The chemical problem posed by this Trm112 family protein from Cyanophyceae is how to hold a site built largely of loops. Its hydrophobic side chains are interspersed with polar backbone groups, and a binder that displaces water from those groups has to offer them something in return.

The target sequence is: MSNSALFLKFLVCPETHNPLCWADSNLIANLNVKIQHNQVKNRGGDAIIQPLEQGLLCETQNYLYPVESGIPVLLKERAIALNDISSLSID

The starting binder, a 125-residue nanobody, is: DVQLVESGGGLVQPGGSLRLSCAASGRIPSNNLLGWFRQAPGKAREFVVAINDEVILLDAVSLEGRFTISRDNAKNTVYLQINSLRPEDTAVYYCASIRIKFISPDEIEIDYDYWGQGTLVTVSS

Here is the predicted structure of the unmutated complex.
């Protein structure tokens, strides 16, 4: 079956249905520092132990969805709630 | 293995509506999407819309919001509501289980794991 290409603007947040955008590299790096110190859980309650490669942000920037080897993990329970993580700067 | 069976196609007048169904036999992985594609006569197959267990929507903006996807997890079935039908919507509509992957910051590649035989929608003028 032929593959088709889509633009990012067609992806929406599973929770809010708002558009998604890429998390910048500073946010990912800051999250990875906290992950290394076991300070990050996803919304399902599982500790995040692997560093993030990339992430998609909800338009309100409340939730980050991991992108693993190019594959978006668009599941509410796998999202990281950014408001629960102190000292993060969201641009 | 998973099998996908589409139903609900038929002949309809312009301005009418149809509700297509895609019933899955078996478990779709949670991060996969169920999506709808269509192929008009003499045209390439094109993406319409997709959803997963968590009500994630991917849709083709060119369809002007006339197509709405929904899911009934108890029946393992995904629905495509097609409103305000136009003759150019005439096509075979296919259901597929898909995975998406970014190949660049702005571009997503869609890979198929399973897909159905299709259901014909004809919009007569």
């Amino acid at each position: 079956m032929s593959n088709s290409a889509l633009f990012l603007k067609f992806l929406v947040c599973p929770e809010t249905h708002n558009p998604l955008c890429w998390a910048d590299s500073n946010l990912i790096a800051n999250l990875n520092v906290k992950i290394q110190h076991n300070q990050v859980k996803n919304r399902g309650g599982d500790a995040i132990i692997q560093p993030l490669e990339q992430g998609l942000l909800c338009e309100t920037q409340n939730y980050l969805y991991p992108v693993e080897s190019g594959i978006p993990v668009l599941l509410k329970e796998r999202a990281i709630a950014l408001n629960d993580i102190s000292s993060l700067s969201i641009d | 293995d998973v099998q996908l069976v589409e139903s609900g196609g038929g002949l309809v007048q312009p301005g009418g509506s149809l509700r297509l169904s895609c019933a899955a036999s078996g478990r779709i992985p949670s991060n996969n999407l169920l999506g709808w594609f269509r192929q008009a006569p003499g045209k390439a197959r094109e993406f319409v819309v997709a959803i997963n267990d968590e009500v994630i929507l991917l849709d083709a903006v060119s369809l002007e919001g006339r197509f709405t996807i929904s899911r009934d997890n108890a029946k393992n079935t995904v629905y495509l509501q097609i409103n305000s039908l136009r003759p150019e919507d005439t096509a075979v509509y296919y259901c597929a289980s898909i995975r998406i992957k970014f190949i660049s910051p702005d571009e997503i590649e869609i890979d198929y794991d399973y897909w159905g035989q299709g259901t014909l929608v004809t919009v007569s003028s």

Numbering runs sequentially along each chain and follows no antibody convention. All structures and binding effects here are computed, and none is measured.

At the outset, the binder's CDR3 sets F102 among target L8, L11, W22, L56, G70 and P72. From CDR2, I56 lies against target P14 and L74, and L58 against target F10 and L11, while binder N31 and N52 hydrogen-bond to the target backbone at P72 and L74. Each round mutates the baseline, the best design so far, and is compared with it.

Introduce P105G/Y112S into CDR3 and what you get is a predicted improvement in binding. The backbone of P105 hydrogen-bonds to target W22. Glycine only grazes that ring, but its neighbour D106 takes over the bond and also pairs with the backbone of target L8. Position 112 has no steady contact either way, and binder E54 and V61 lose their packing on target L75 and F10. A freer backbone may let D106 settle, though neither mutation is tested alone. Both enter the baseline.

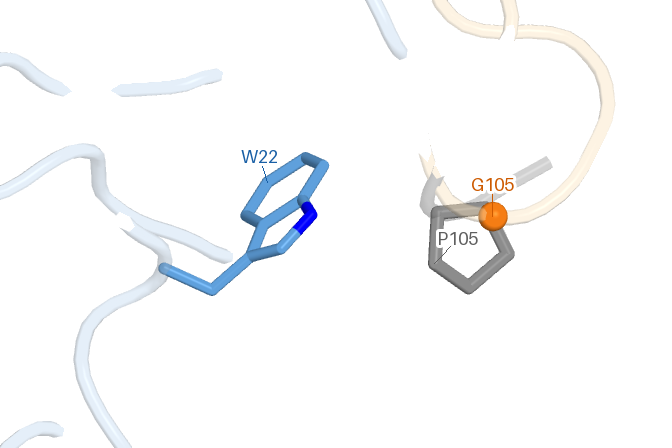
P105G beside target W22, with the old side chain in gray, the new one in orange and the target's residues in blue. The close-ups each come from a single predicted structure, whose polar contacts are dashed; the text goes by what most predictions agree on, which may be fewer bonds.

Versus the baseline, the F102L variant is predicted to be much the weaker binder. The phenylalanine nestles among target L8, L11, W22, L56 and P72, with its backbone bonded to target G70. With leucine, no reliable binding geometry emerges. Hydrophobicity alone seems insufficient, presumably because a smaller, branched side chain cannot fill the space of a flat ring.

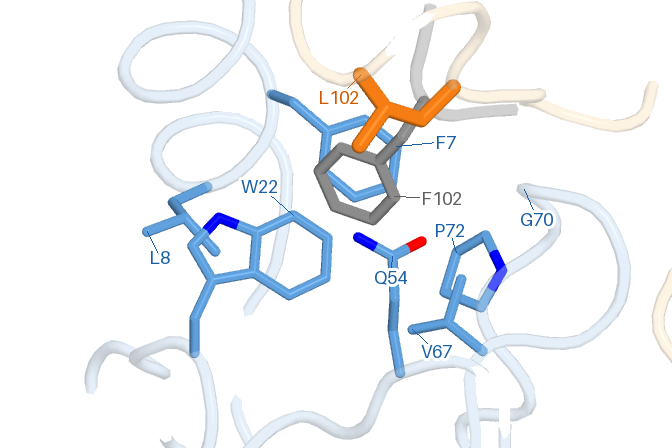
F102L among target F7, L8, W22, G70 and P72.

The complex formed by the target and the binder bearing L57F/E107Y/I108S is expected to be far looser than the baseline's. Beforehand, L57 in CDR2 just brushes target F10, while in CDR3 E107 rests on target A5 and F7, and I108 covers target L6, F7 and L11 and pairs with the L6 backbone. The variant cannot be placed with confidence. Losing the hydrophobic bulk of I108 is a plausible cause, but the effects cannot be separated.

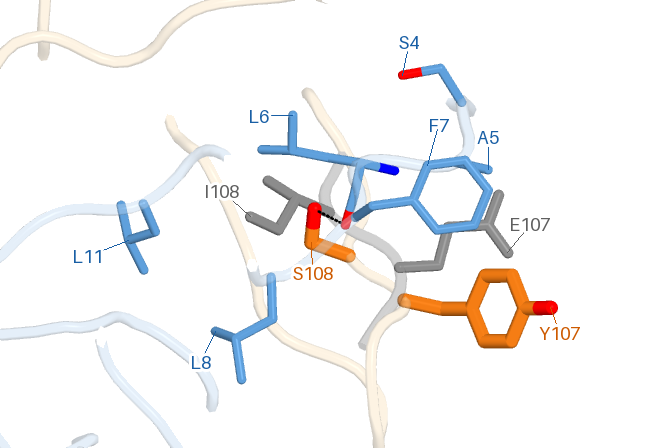
I108S and E107Y near target A5, L6, F7 and L11.

The I56E/K101R/F102A variant binds the target far worse in the prediction. Alanine deletes the ring at 102, glutamate brings charge to where I56 skims target V12 and L74, and arginine replaces a lysine lying along target G70 and I71. No dependable complex results. Since even leucine is poorly tolerated at 102, I suspect the alanine most.

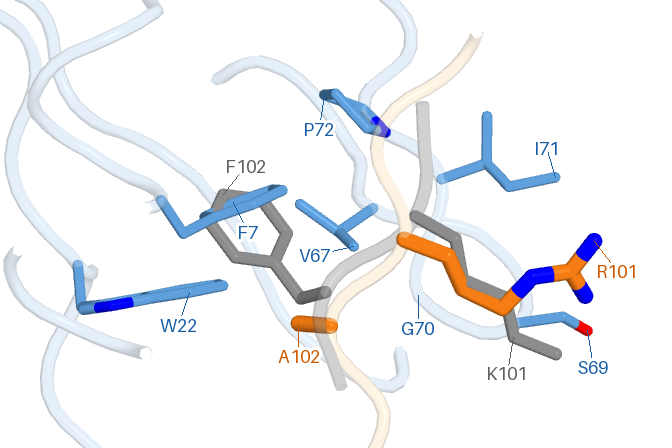
F102A and K101R with target W22, G70, I71 and P72.

With V55G/K101R, the binder is expected to bind the target less avidly. R101 keeps the packing on target G70 and I71 and adds a hydrogen bond to the backbone of target S69. In CDR2, glycine gives up the valine's light touch on target V12, P14 and H17. The binder also docks differently, so the loss is hard to assign, and the extra bond does not ensure a net gain.

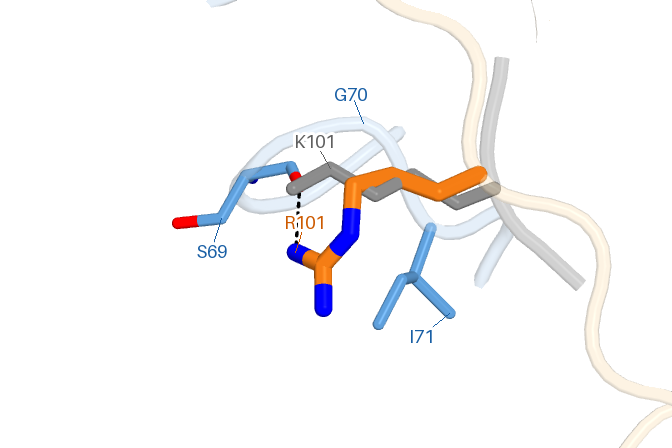
K101R alongside target S69, G70 and I71.

Introduce D59L/D106E/I108F and what you get is a decline in predicted binding. The binder shifts, and E106 makes a backbone hydrogen bond to target S4 in place of the aspartate's bonds to target L8 and W22. F108 lies on target S4 and F7 but lacks the isoleucine's pairing with target L6, which L59 only grazes. Binder S30 and N31 gain contact with target L75, apparently too little to offset the disrupted CDR3 backbone pairing.

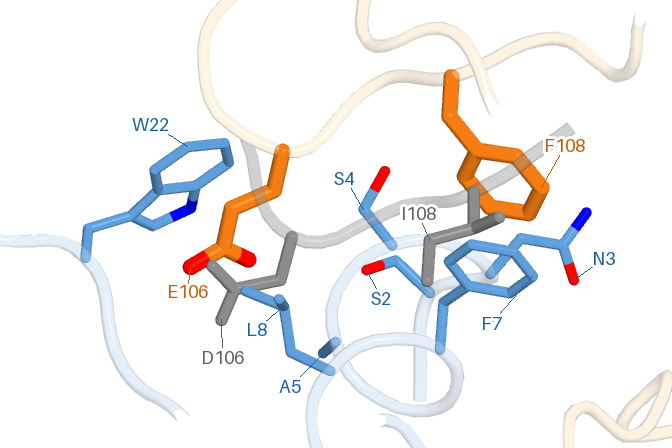
I108F and D106E with target S4, F7, L8 and W22.

Versus the baseline, the D59Y variant is computed to be the weaker binder. D59 in CDR2 has no steady partner, and tyrosine gains only glancing contact with target L8 and F10. The losses appear in CDR3, where F102 and D106 give up their packing and backbone bond, respectively, with target L8, and I108 no longer lies against target L6. The bulky ring may be nudging this stretch of the target aside.

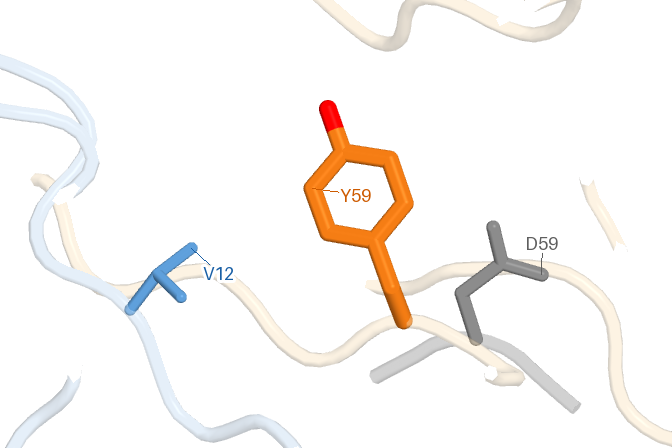
D59Y shown with target V12.

The complex with the binder bearing I108P is predicted to be far looser than with the baseline. Isoleucine both covers target L6, F7 and L11 and pairs with the L6 backbone, whereas the proline variant finds no convincing placement. Proline has no amide hydrogen to donate and restricts the backbone, so it probably undermines pairing and packing together.

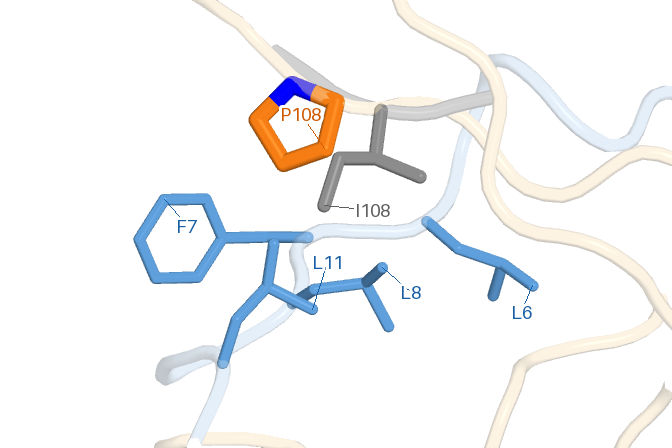
I108P next to target L6, F7, L8 and L11.

The S30P/L58Y/F102L variant is predicted to bind the target far worse. In the baseline, S30 in CDR1 and L58 in CDR2 make only marginal contact, with target L75 and F10 respectively, while F102 is lodged beside target W22 and P72. The variant has no well-defined binding mode. F102L is severely damaging by itself and could account for this result, so all we learn about the other two mutations is that they do not rescue it.

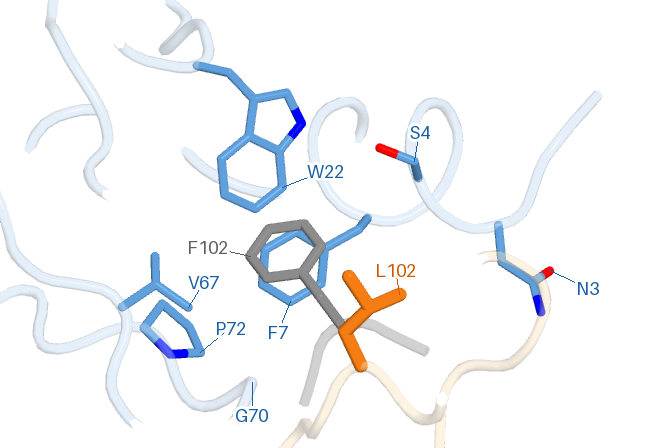
F102L with target F7, W22, V67, G70 and P72.

With I56L, the binder is expected to bind the target far more avidly. Where isoleucine merely skims target V12 and L74, leucine settles against target V12 and H17 and forms a backbone hydrogen bond with V12. Nearby, binder E54 leaves target P14 for Y65 and L74, hydrogen-bonding to the tyrosine, while F102 loses its packing with target L11. Since the side chains are isomers, the gain likely reflects how CDR2 seats itself. I56L joins the baseline.

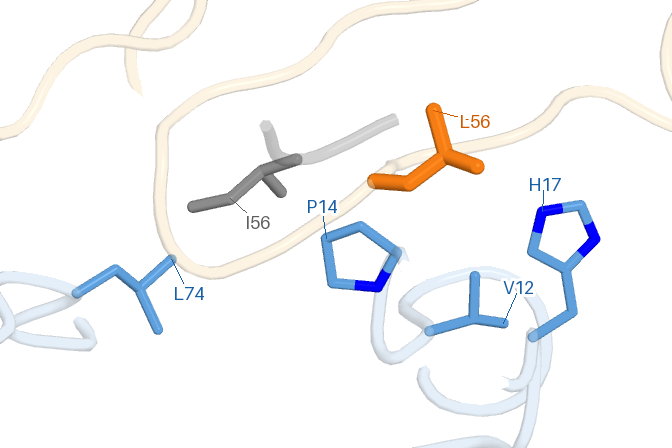
I56L among target V12, P14, H17 and L74.

Introduce L33I/I110N and what you get is a steep decline in predicted binding. L33 in CDR1 just reaches target L74, and I110 in CDR3 leans on target L6. Once both are changed, the binder's position on the target becomes uncertain. A polar amide is a poor partner for a leucine, which makes N110 the natural suspect, although branching close to the backbone at 33 could also disturb CDR1.

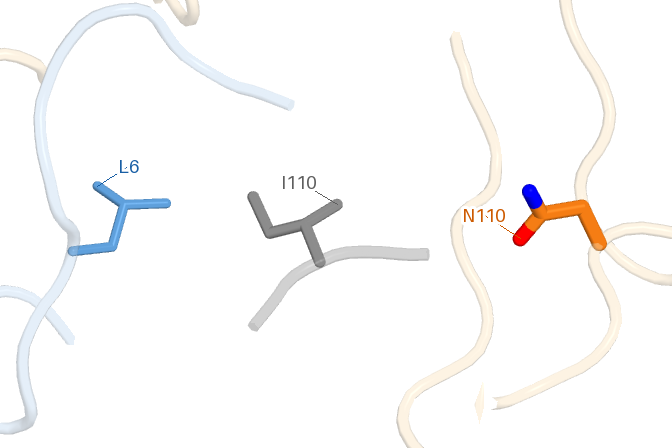
I110N beside target L6, with the variant laid onto the baseline's pose.

Versus the baseline, the D59T variant is computed to be much the weaker binder. Aspartate grazes target S4 and L6, and threonine grazes target F10 instead, which hardly explains so large a loss. More happens elsewhere in CDR2: E54, V55 and L56 come off target Y65, L20 and H17 respectively, while I51 finds target P14 and E54 bonds to the backbone of target K76. As tyrosine at 59 also disturbs other contacts, the aspartate may help to set the loop's shape.

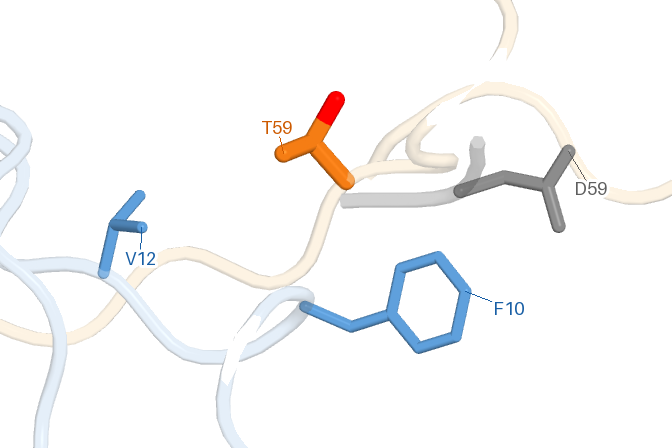
D59T near target F10 and V12, with the old binder laid onto the new pose.

The complex with the binder bearing S30I is predicted to be about as tight as with the baseline. Serine only brushes target L75, and isoleucine packs against it properly. The pairing is chemically sensible, but perhaps too peripheral to contribute much. The baseline keeps its serine.

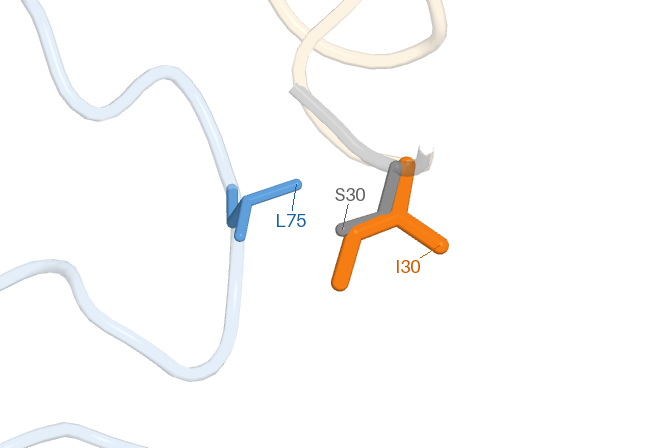
S30I next to target L75.

The I110F variant binds the target far worse in the prediction. Phenylalanine retains the isoleucine's contact with target L6 and adds target S4, so locally nothing looks amiss. Further back in CDR3, however, K101 leaves target G70 and I71, F102 loses target L8, and I103 moves onto target W22 and P72 and pairs with the G70 backbone. It looks as though the larger side chain makes the loop slip out of register.

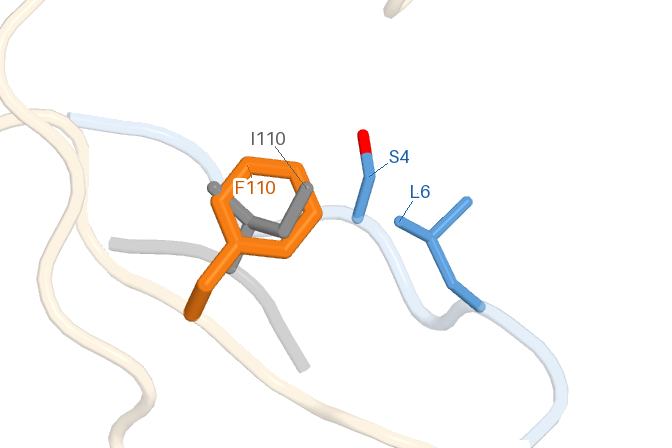
I110F with target S4 and L6.

With E54Q/L56I/S112V, the binder is expected to bind the target much as before. Q54 reproduces the glutamate's hydrogen bond to target Y65 and its packing on target Y65, L74, L75 and K76, suggesting that the charge is dispensable. I56 trades target H17 for P14 but keeps the backbone bond to target V12, so that bond does not require leucine. V112 loses the serine's faint touch on target M1, while binder N31 and L58 pick up target L75 and V12. Gains and losses may be cancelling, and the baseline stays as it is.

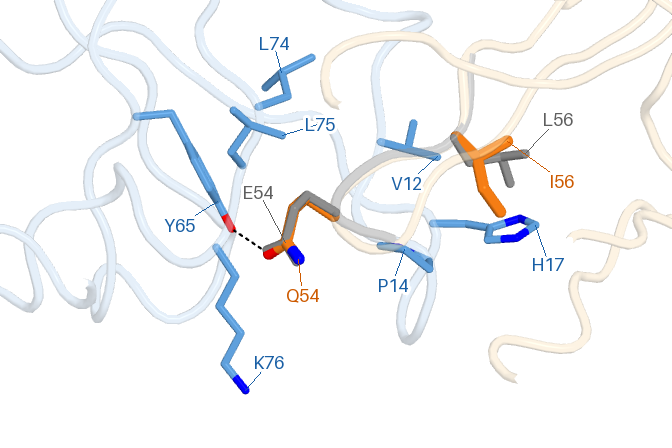
E54Q and L56I among target V12, P14, H17, Y65 and L74.

Introduce E54D/L57M/G105F and what you get is a large drop in predicted binding. Aspartate, one methylene shorter than glutamate, loses the bond to target Y65 and the packing around it, and only grazes target V12. M57 scarcely reaches target F10, where leucine covers both F10 and L11. F105 does lie against target W22, but binder V55, L63 and D106 lose packing with target L20, F10 and L8. The erosion along CDR2 may outweigh the new aromatic contact, though no single mutation can be blamed.

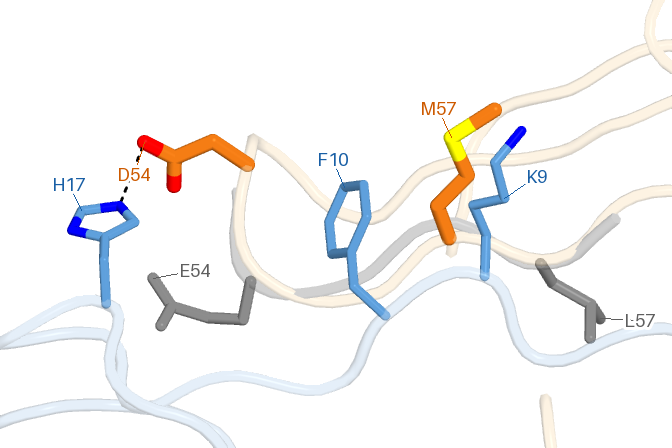
E54D and L57M near target K9, F10 and H17, with the old binder laid onto the new pose.

Versus the baseline, the L33F/V55G/L56F variant is predicted to be the stronger binder. F33 covers target L11 and L74, where leucine only brushes L74. Glycine surrenders the valine's hold on target L11, L20 and L74, but F56 leaves the leucine's place by target V12 and H17 and spreads across target C13, P14, L20, Y65 and L74. The backbone bond with target V12 passes from binder position 56 to L57, E54 exchanges target Y65 and L74 for a bond to the K76 backbone, and L58 settles on target F10.

The two rings thus cover everything the valine gives up. Glycine may be making room for them, which would fit its failure to help alongside K101R, when neither ring is present. The credit belongs to the set, and all three mutations enter the baseline.

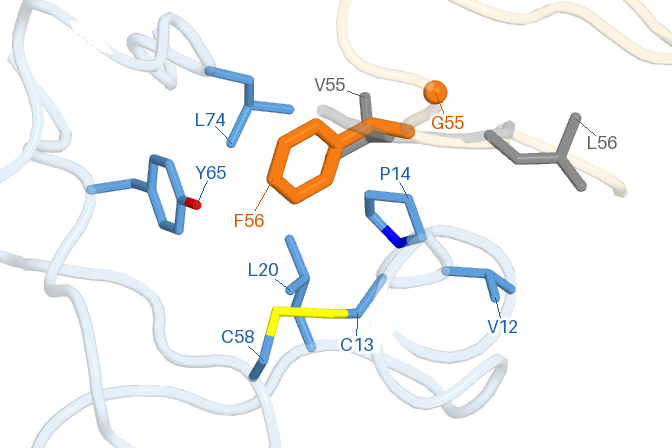
L56F and V55G among target C13, P14, L20, Y65 and L74.

The complex with the binder bearing F56W/E107Q is expected to be looser than with the baseline. Tryptophan keeps all the phenylalanine's partners and adds target L11 and V12, while Q107 rests on target F7 as the glutamate does. The contacts do not explain the decline. The indole may be too large to fit comfortably, or the charge at 107 may matter.

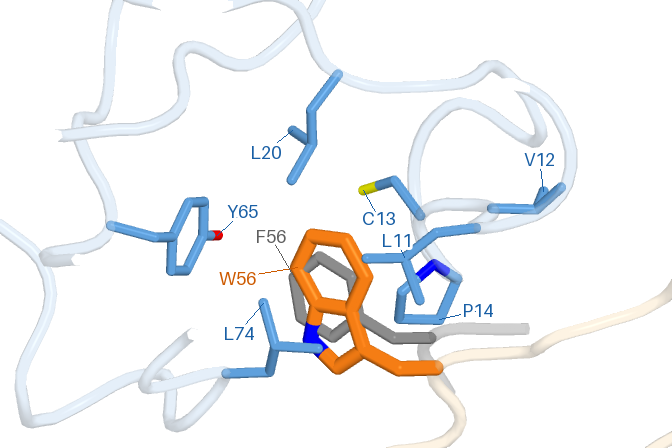
F56W with target L11, V12, P14, L20, Y65 and L74.

The best design overall therefore carries L33F/V55G/I56F/P105G/Y112S relative to the starting nanobody. It is predicted to bind far better than the start, and its interface is modelled with confidence.

Its sequence is: DVQLVESGGGLVQPGGSLRLSCAASGRIPSNNFLGWFRQAPGKAREFVVAINDEGFLLDAVSLEGRFTISRDNAKNTVYLQINSLRPEDTAVYYCASIRIKFISGDEIEIDSDYWGQGTLVTVSS

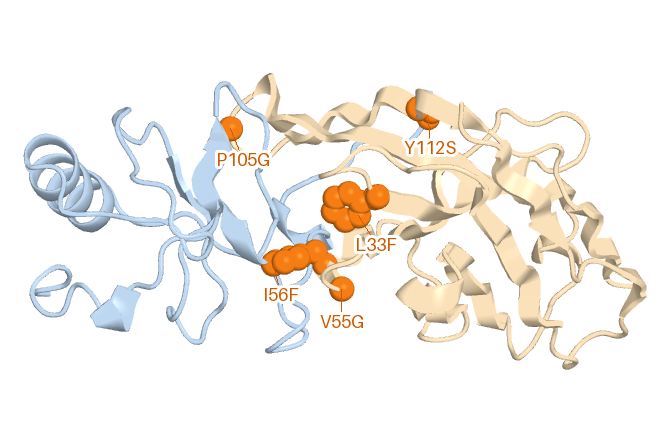
The whole final complex, with the target in pale blue, the binder in pale orange and the side chains that differ from the start as orange spheres.

What the predictions favor against this target is a binder that pairs with the exposed backbone while fitting hydrophobic side chains closely around it. Binder I108, D106, D59 and L57 make backbone hydrogen bonds with target L6, L8, F10 and V12 respectively, while binder F102, N31, N52 and E54 engage the target backbone between G70 and K76.

In CDR3, the clearest preference is for phenylalanine at 102, against target W22 and P72. Isoleucines suit 108 and 110, over target L6, and glycine at 105 accompanies a well-seated aspartate at 106. In CDR1 and CDR2, the favored combination is phenylalanine at 33 and 56 with glycine at 55, covering the patch around target L11, L20 and L74. Position 54 appears to want the length of glutamate or glutamine more than a charge, although that evidence comes from combined mutations.

The predictions argue against shrinking the side chain at 102, putting proline at 108, enlarging 110 or replacing D59 with tyrosine or threonine, and, less directly, against polar residues at 108 and 110. They also discourage adding bulk merely to gain a contact, since such gains often come with the loss of packing or backbone pairing elsewhere in the loops.